Client: Which surface of the target does the binder cover? The target is ribonuclease P protein component 4 from Acidilobus, possibly a single domain of it.

Target: MLEDIMRLSQFSFSAAQEGDFDLSSRVNELIIRISQMTRVRLPPEIKRTYCKRCKVSLIPGVTLSVRVRSQGRQKYVVRRCLVCGYIHRMPLGRQSGGKEPAA

Starting minibinder: QSKAKRRMKKAKKKFIKKVKKKIKKLSPKVKKKIRKKLRKFANSADDSADSILNFYEELLKDISKEKVDAFTELLLDIVDSIKADAAQ

Folding the sequences together gives this model.
């Protein structure tokens, strides 16, 4: 079951790469439904591949905009779906050691 | 008529054949319900990927969760057919 879901997710990503955002969304919606019906939990690697709102596969520079923003002294990653406008903000985790590149 | 439309029509026919095969083992009540939907789908002139996926979604509404694994194979066949049409 999980292997089949991964293959479907790869197809959905490929469809979005080719500009067929509706097909990508449709397949991701079906993946979610199948996961719910079979009670197979989607791993984070798959969940992060699609927009939580419109379900299109998220591809940087095509369907996804990623920016680092500051609010006061806090930094966070802003992920925006370019198809439906959904915004997901993630706190920028602390990464010890080396210098962070400018974003 | 485009080459892409011909390939999707062939994919639709293949998909219908596989659905008929998969539903044979379902209960008479569920099988009758699916056959009614399948007839409407088969008679539609709409051979698009969206039409095929809409019908698959309707199938999921009628089947039990124990059968979803078996019907996921049909979805893989659909997407493989769509990909073969687009990739070359």
């Amino acid at each position: 079951m999980l292997e089949d879901i991964m293959r479907l997710s790869q197809f959905s990503f490929s469809a979005a790469q080719e500009g067929d955002f509706d097909l990508s969304s449709r397949v991701n919606e079906l993946i979610i439904r199948i996961s719910q019906m079979t009670r197979v939990r989607l791993p984070p690697e798959i969940k992060r591949t699609y927009c939580k709102r419109c379900k299109v596969s998220l591809i940087p520079g095509v369907t996804l905009s990623v920016r680092v923003r500051s609010q006061g002294r806090q930094k966070y990653v802003v992920r925006r779906c370019l198809v439906c406008g959904y915004i997901h903000r993630m706190p920028l985790g602390r990464q010890s050691g080396g210098k962070e590149p400018a974003a | 008529q485009s080459k892409a439309k011909r390939r999707m029509k062939k994919a639709k026919k293949k998909f219908i054949k596989k659905v008929k095969k998969k539903i044979k083992k379902l209960s008479p009540k569920v099988k009758k319900k699916i056959r009614k939907k399948l007839r409407k789908f088969a008679n539609s002139a709409d051979d698009s990927a969206d039409s095929i996926l809409n019908f698959y979604e309707e199938l999921l509404k009628d089947i039990s969760k124990e059968k979803v694994d078996a019907f996921t194979e049909l979805l893989l066949d659909i997407v493989d057919s769509i990909k073969a049409d687009a990739a070359q």

Consultant: It covers a mostly helical face, where the target's hydrophobic L8, F11, L23, L30, I34 and M37 lie among the charged D4, R7, R26 and R33. Binder helices 3 and 4 meet it. All structures and binding effects here are computed predictions, not experimental findings.

Client: With the starting design as the reference, what does E to S at position 73 in binder helix 4 do?

Consultant: The candidate is predicted to bind far more weakly and has no reliable pose. Binder E73 has no steady target partner, so contacts don't explain this.

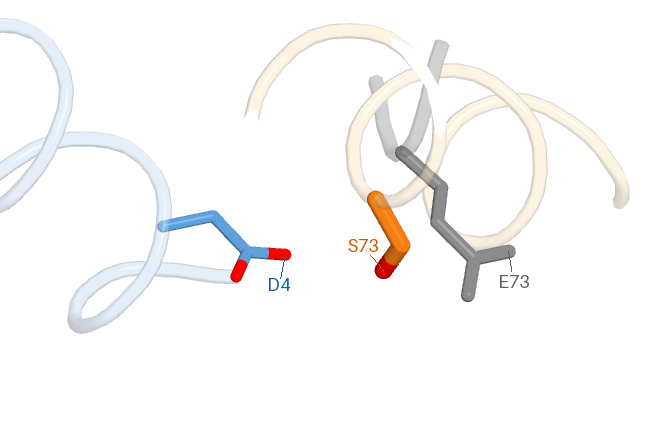
E to S at position 73 near target D4, with the old side chain gray, the new one orange and target residues blue. In every panel, a dashed line is a polar contact in that particular model; the text follows the consensus of the predictions, so the two can differ.

Client: And D to L at position 69, in the same helix?

Consultant: Much weaker binding is predicted, with no dependable placement. Binder D69 rests against target M1. Leucine might seem a natural partner for methionine, but this spot may prefer something polar.

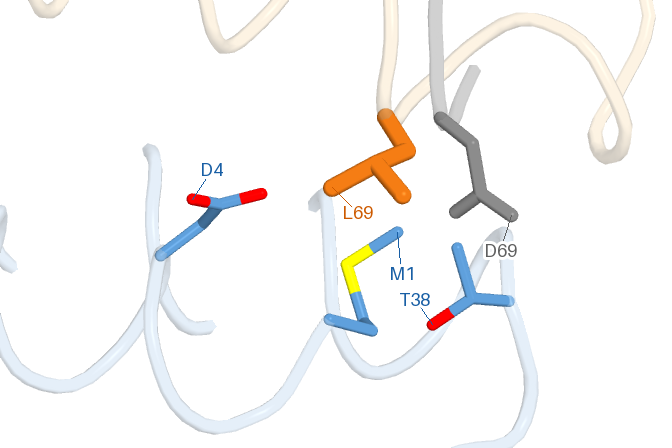
D to L at position 69, with target M1, D4 and T38.

Client: What about L to V at position 53, in helix 3?

Consultant: It is predicted to bind far more weakly. Binder L53 lies along target R26, and with valine the pose becomes uncertain. The shorter side chain may not reach arginine's hydrocarbon stem.

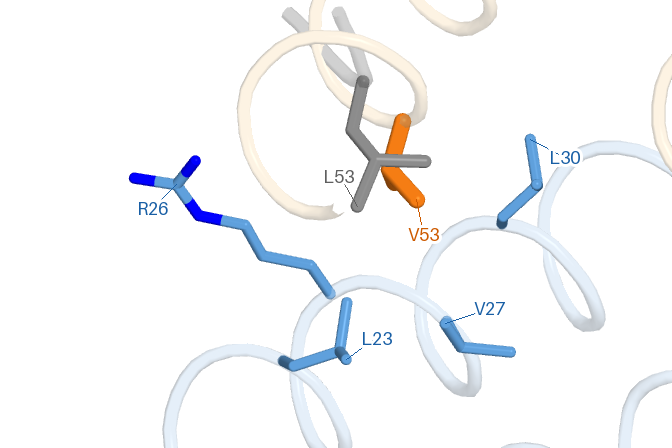
L to V at position 53, with target L23, R26, V27 and L30.

Client: How does Y to I at position 56 fare?

Consultant: Predicted binding is much weaker, and the model cannot settle on a pose. Binder Y56 covers target L30 from helix 3, perhaps with a breadth that isoleucine cannot supply.

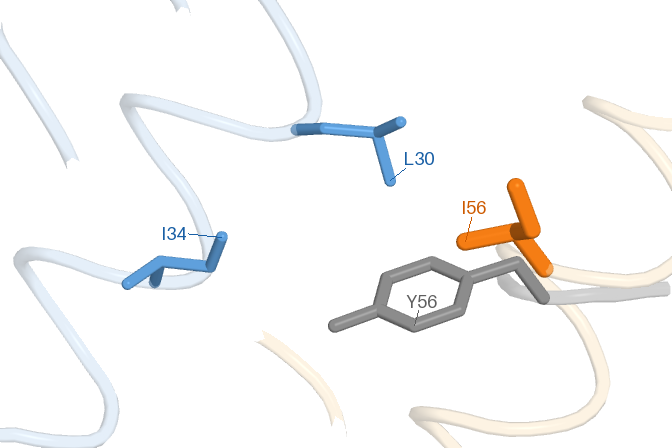
Y to I at position 56, with target L30 and I34.

Client: Suppose we combine D to N at position 47, L to G at 53, L to N at 75 and K to I at 83?

Consultant: That candidate is predicted to bind far more weakly, with no trustworthy pose. Binder loop residue D47 has no steady partner, but L53 meets target R26, L75 meets L8 and L30, and K83 meets F11. Losing both leucines plausibly strips away hydrophobic contact, though no replacement is isolated.

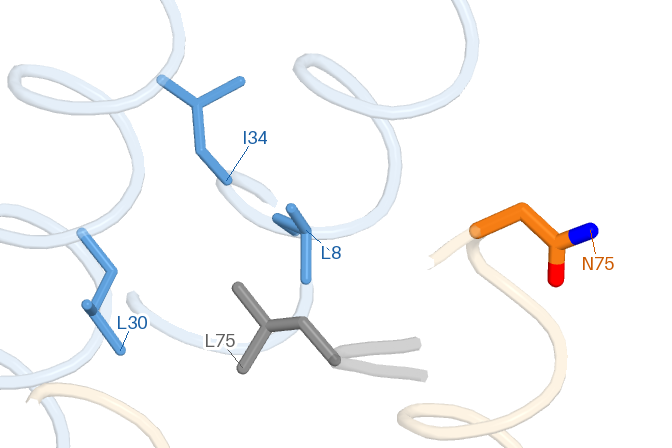
L to N at position 75, laid onto the earlier pose, with target L8, L30 and I34.

Client: What does V to I at position 79 do?

Consultant: It is predicted to bind more weakly. On binder helix 4, valine touches target L8 and F11, whereas isoleucine keeps only F11. Binder A49 gains target L23, but L75 loses L8 and L30, E57 loses L30, and D69 and E73 approach the like-charged D4. The extra bulk may shift the helices.

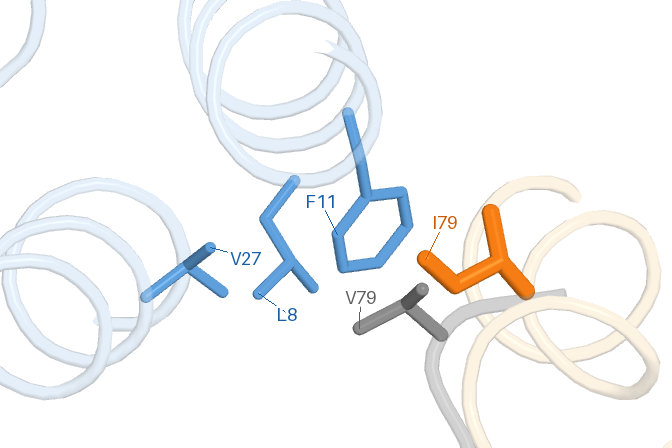
V to I at position 79, with target L8, F11 and V27.

Client: And V to E at position 68?

Consultant: The prediction is for far weaker binding, without a credible pose. Binder V68 nestles against target I34, M37 and T38, a largely nonpolar patch where burying a charge is probably costly.

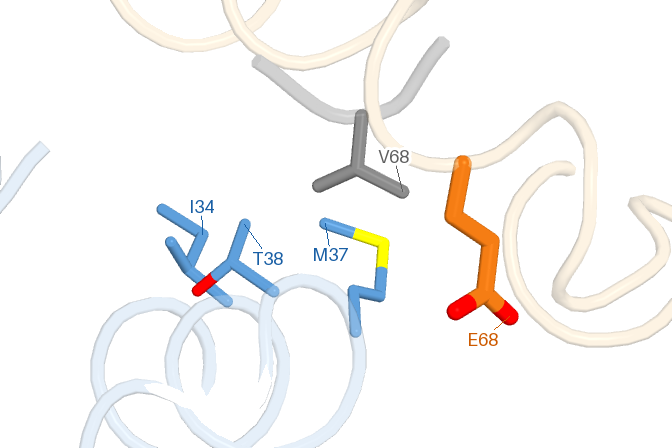
V to E at position 68, with target I34, M37 and T38.

Client: How about D to M at position 50, N to D at 54, D to S at 69 and V to I at 79?

Consultant: This candidate is predicted to bind more tightly and becomes the reference, carrying all these replacements forward. Binder M50 gives up a salt bridge to target R26 to lie across D22, L23 and R26, while D54 turns a hydrogen bond with R26 into a salt bridge. S69 only grazes target M1 and D4, and I79 again keeps F11 without L8. Binder A49 gains target L23, although L53, E57 and L75 lose contacts. Adding hydrophobic cover while still pairing R26 may help, but no single replacement earns the credit.

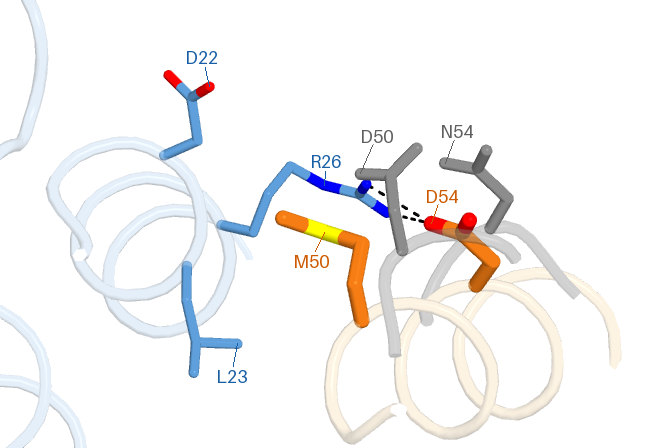
D to M at position 50 and N to D at 54, with target D22, L23 and R26.

Client: From there, what about M to W at position 50, T to H at 72, E to S at 73 and K to L at 83?

Consultant: Far weaker binding is predicted, and the placement is unreliable. Tryptophan may crowd M50's site beside target L23, and histidine may crowd T72's beside D4. Serine removes a like charge near D4 and leucine alters the contact with F11, but the effects cannot be separated.

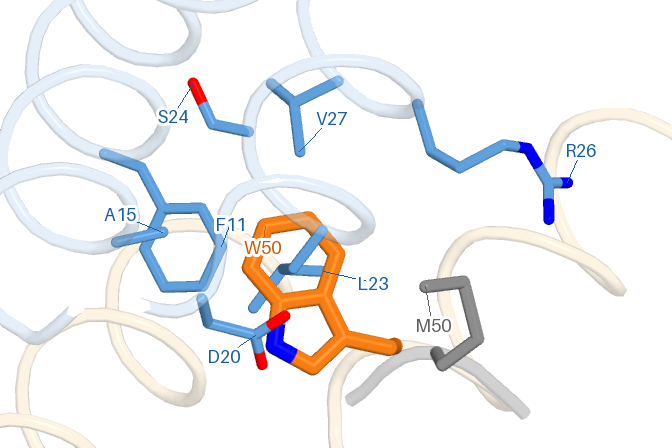
M to W at position 50, laid onto the earlier pose, with target F11, A15, D20, L23, S24, R26 and V27.

Client: What happens with E to D at position 57?

Consultant: It is predicted to bind much more weakly. From binder helix 3, E57 forms salt bridges with target R26 and R33. With the shorter aspartate, the binder adopts a different pose in which this residue has no lasting partner.

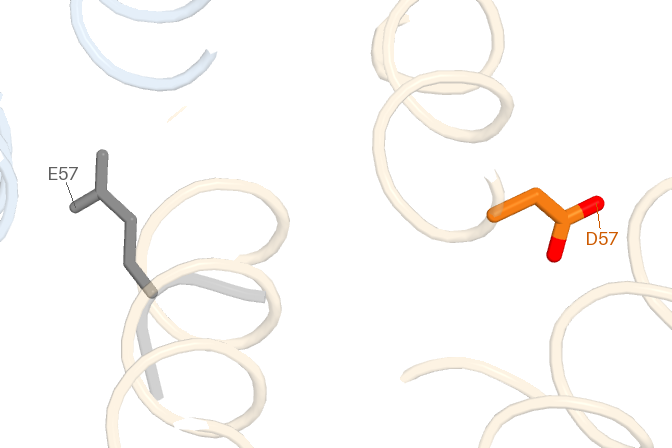
E to D at position 57, with the old binder laid onto the new pose and no target residue close enough to draw.

Client: And D to N at position 77, in helix 4?

Consultant: Predicted binding is far weaker, with no clear pose. Binder D77 makes no sustained target contact, so the interface offers no explanation.

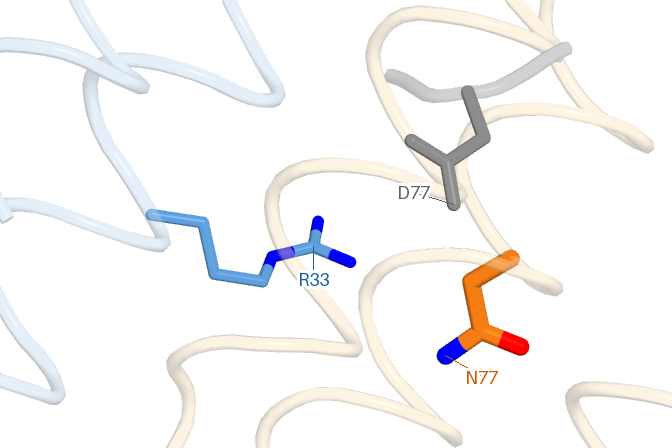
D to N at position 77, laid onto the earlier pose, with target R33.

Client: What does A to M at position 49 do?

Consultant: The candidate is predicted to bind more tightly and is the new reference. On binder helix 3, alanine touches target L23, while methionine reaches F11 as well. Its long, flexible side chain probably fills hydrophobic space between them.

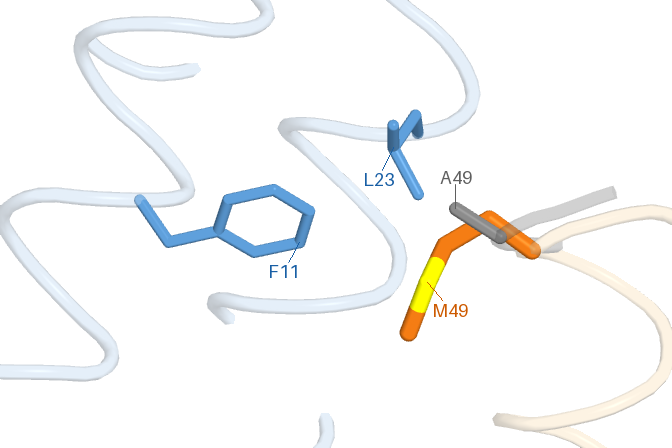
A to M at position 49, with target F11 and L23.

Client: How does D to N at position 77 fare on this reference?

Consultant: Again it is predicted to bind far more weakly, with an uncertain pose. Binder D77 now brushes target R7, so its charge may matter, but that faint contact cannot explain the earlier result.

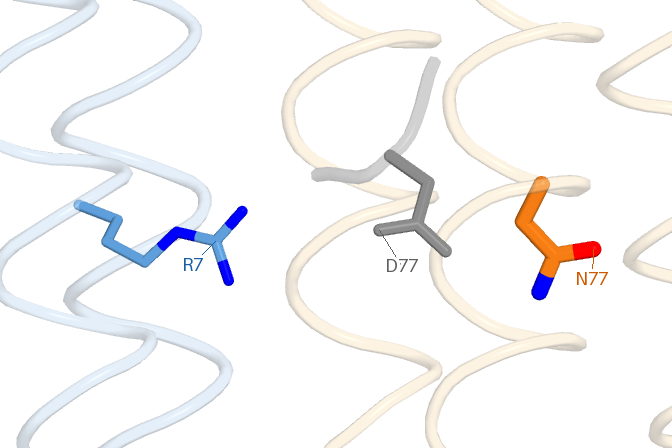
D to N at position 77, laid onto the earlier pose, with target R7.

Client: What about M to F at position 49, L to N at 53, L to F at 76 and I to V at 79?

Consultant: Together they are predicted to bind much more weakly, and no dependable pose emerges. Rigid rings may fit poorly where binder M49 meets target F11 and L23, and where L76 meets D4, R7 and L8. The side chains facing R26 and F11 at 53 and 79 also change, so the cause stays open.

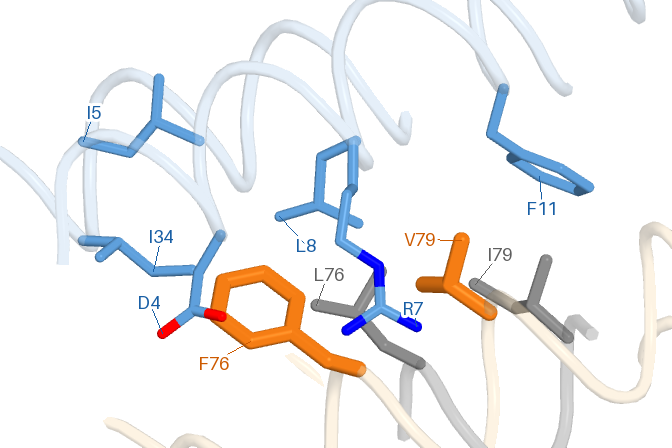
L to F at position 76 and I to V at 79, with target D4, I5, R7, L8, F11 and I34.

Client: And M to Y at position 50, K to R at 65, V to Q at 68 and D to S at 80?

Consultant: This candidate is predicted to bind more weakly. Binder Y50 keeps methionine's contacts and adds hydrogen bonds to target D20 and the L23 backbone. R65 gains target T38 but stays near the like-charged R39, and E57 gains contact with L30 and R33. However, Q68 loses valine's snug fit against I34 and T38, and S80 forfeits a salt bridge to R7. Those losses may outweigh the gains.

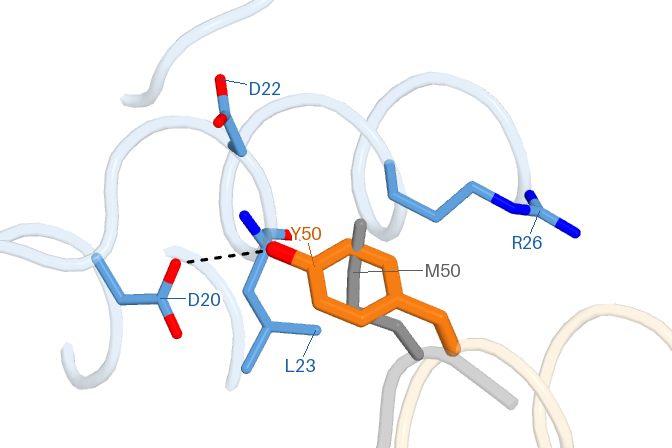
M to Y at position 50, with target D20, D22, L23 and R26.

Client: Suppose we take M to F at position 49, L to D at 53, L to I at 60 and E to F at 73?

Consultant: Far weaker binding is expected, with no convincing pose. Binder E73 now pairs with target R7, which phenylalanine cannot do by charge. The other replacements alter hydrophobic contacts with target F11, L23, R26 and M37, and any could contribute.

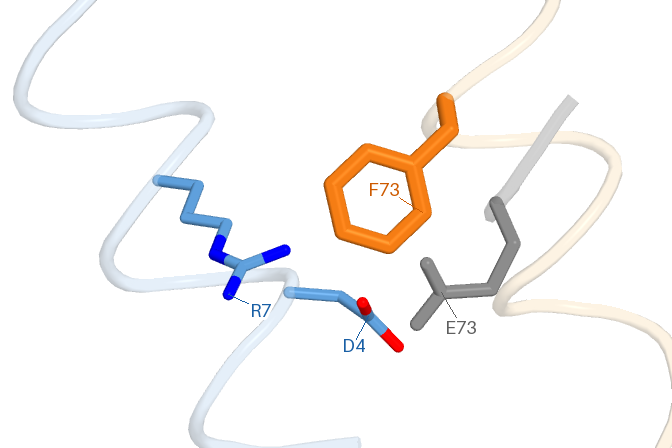
E to F at position 73, with target D4 and R7.

Client: What does E to D at position 57 do on this reference?

Consultant: It is predicted to bind about as tightly, and the reference keeps glutamate. Binder E57 pairs with target R33, while aspartate pairs with both R26 and R33. Given the earlier result, tolerance for the shorter acid seems to depend on its surroundings.

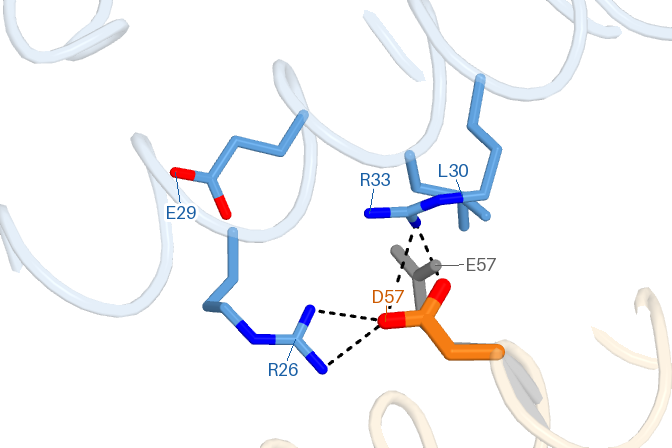
E to D at position 57, with target R26, E29, L30 and R33.

Client: How about M to D at position 50, L to W at 60, V to Q at 68 and L to Q at 76?

Consultant: The candidate is predicted to bind far more weakly and cannot be placed reliably. Polar groups replace the binder's hydrophobic contacts with target L23, I34 and L8, while tryptophan may crowd M37. Their individual costs are unknown.

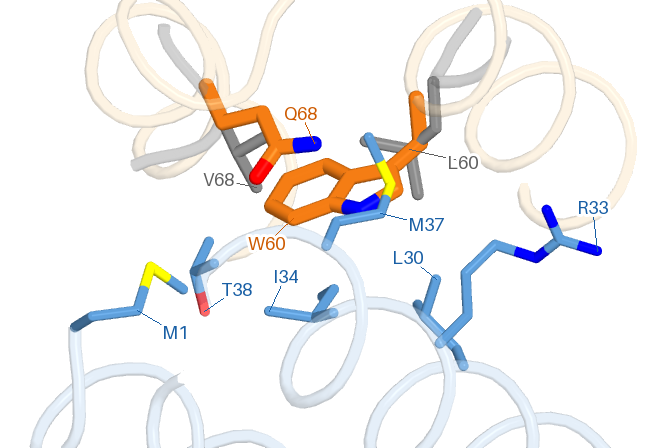
L to W at position 60 and V to Q at 68, laid onto the earlier pose, with target M1, L30, R33, I34, M37 and T38.

Client: And K to I at position 83?

Consultant: Much weaker binding is predicted. Binder K83 only skims target F11 from helix 4, and isoleucine has no steady partner in a changed pose. So light a contact hardly explains the loss.

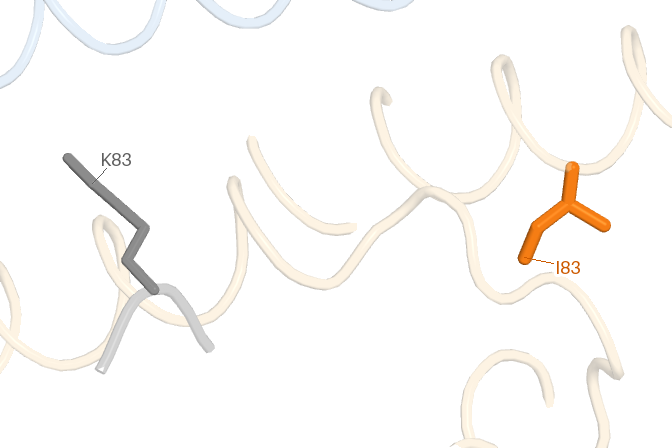
K to I at position 83, with the old binder laid onto the new pose and no target residue close enough to draw.

Client: Which design is best overall?

Consultant: The one carrying M49, M50, D54, S69 and I79. It is predicted to bind far more tightly than the start, with a confidently modelled interface.

Final binder: QSKAKRRMKKAKKKFIKKVKKKIKKLSPKVKKKIRKKLRKFANSADDSMMSILDFYEELLKDISKEKVSAFTELLLDIIDSIKADAAQ

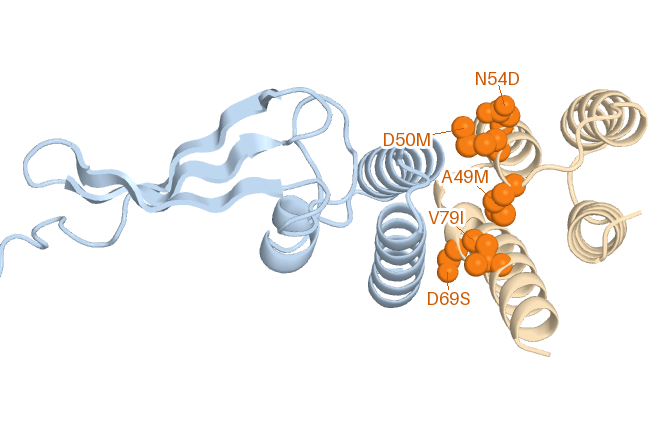
The whole final complex, with the target pale blue, the binder pale orange and side chains differing from the start as orange spheres.

Client: So what does this target want from a binder?

Consultant: The predictions favor well-fitting hydrophobic side chains flanked by acids. On binder helix 3, M49 and M50 cover the target surface around F11 and L23, L53 lies along R26, Y56 covers L30 and L60 meets M37. On helix 4, V68 meets target I34 and T38, L76 meets L8, and I79 meets F11, though that isoleucine is unfavorable when introduced alone to the start.

Among polar positions, they favor binder D54 for target R26, E57 for R33, and E73 and D80 for R7, with small S69 and T72 beside D4. They disfavor shrinking 53 or 56, a charge at 68, and leucine at 69. They also favor keeping E73, D77 and K83, whose replacement is costly even when they have little visible contact with the target.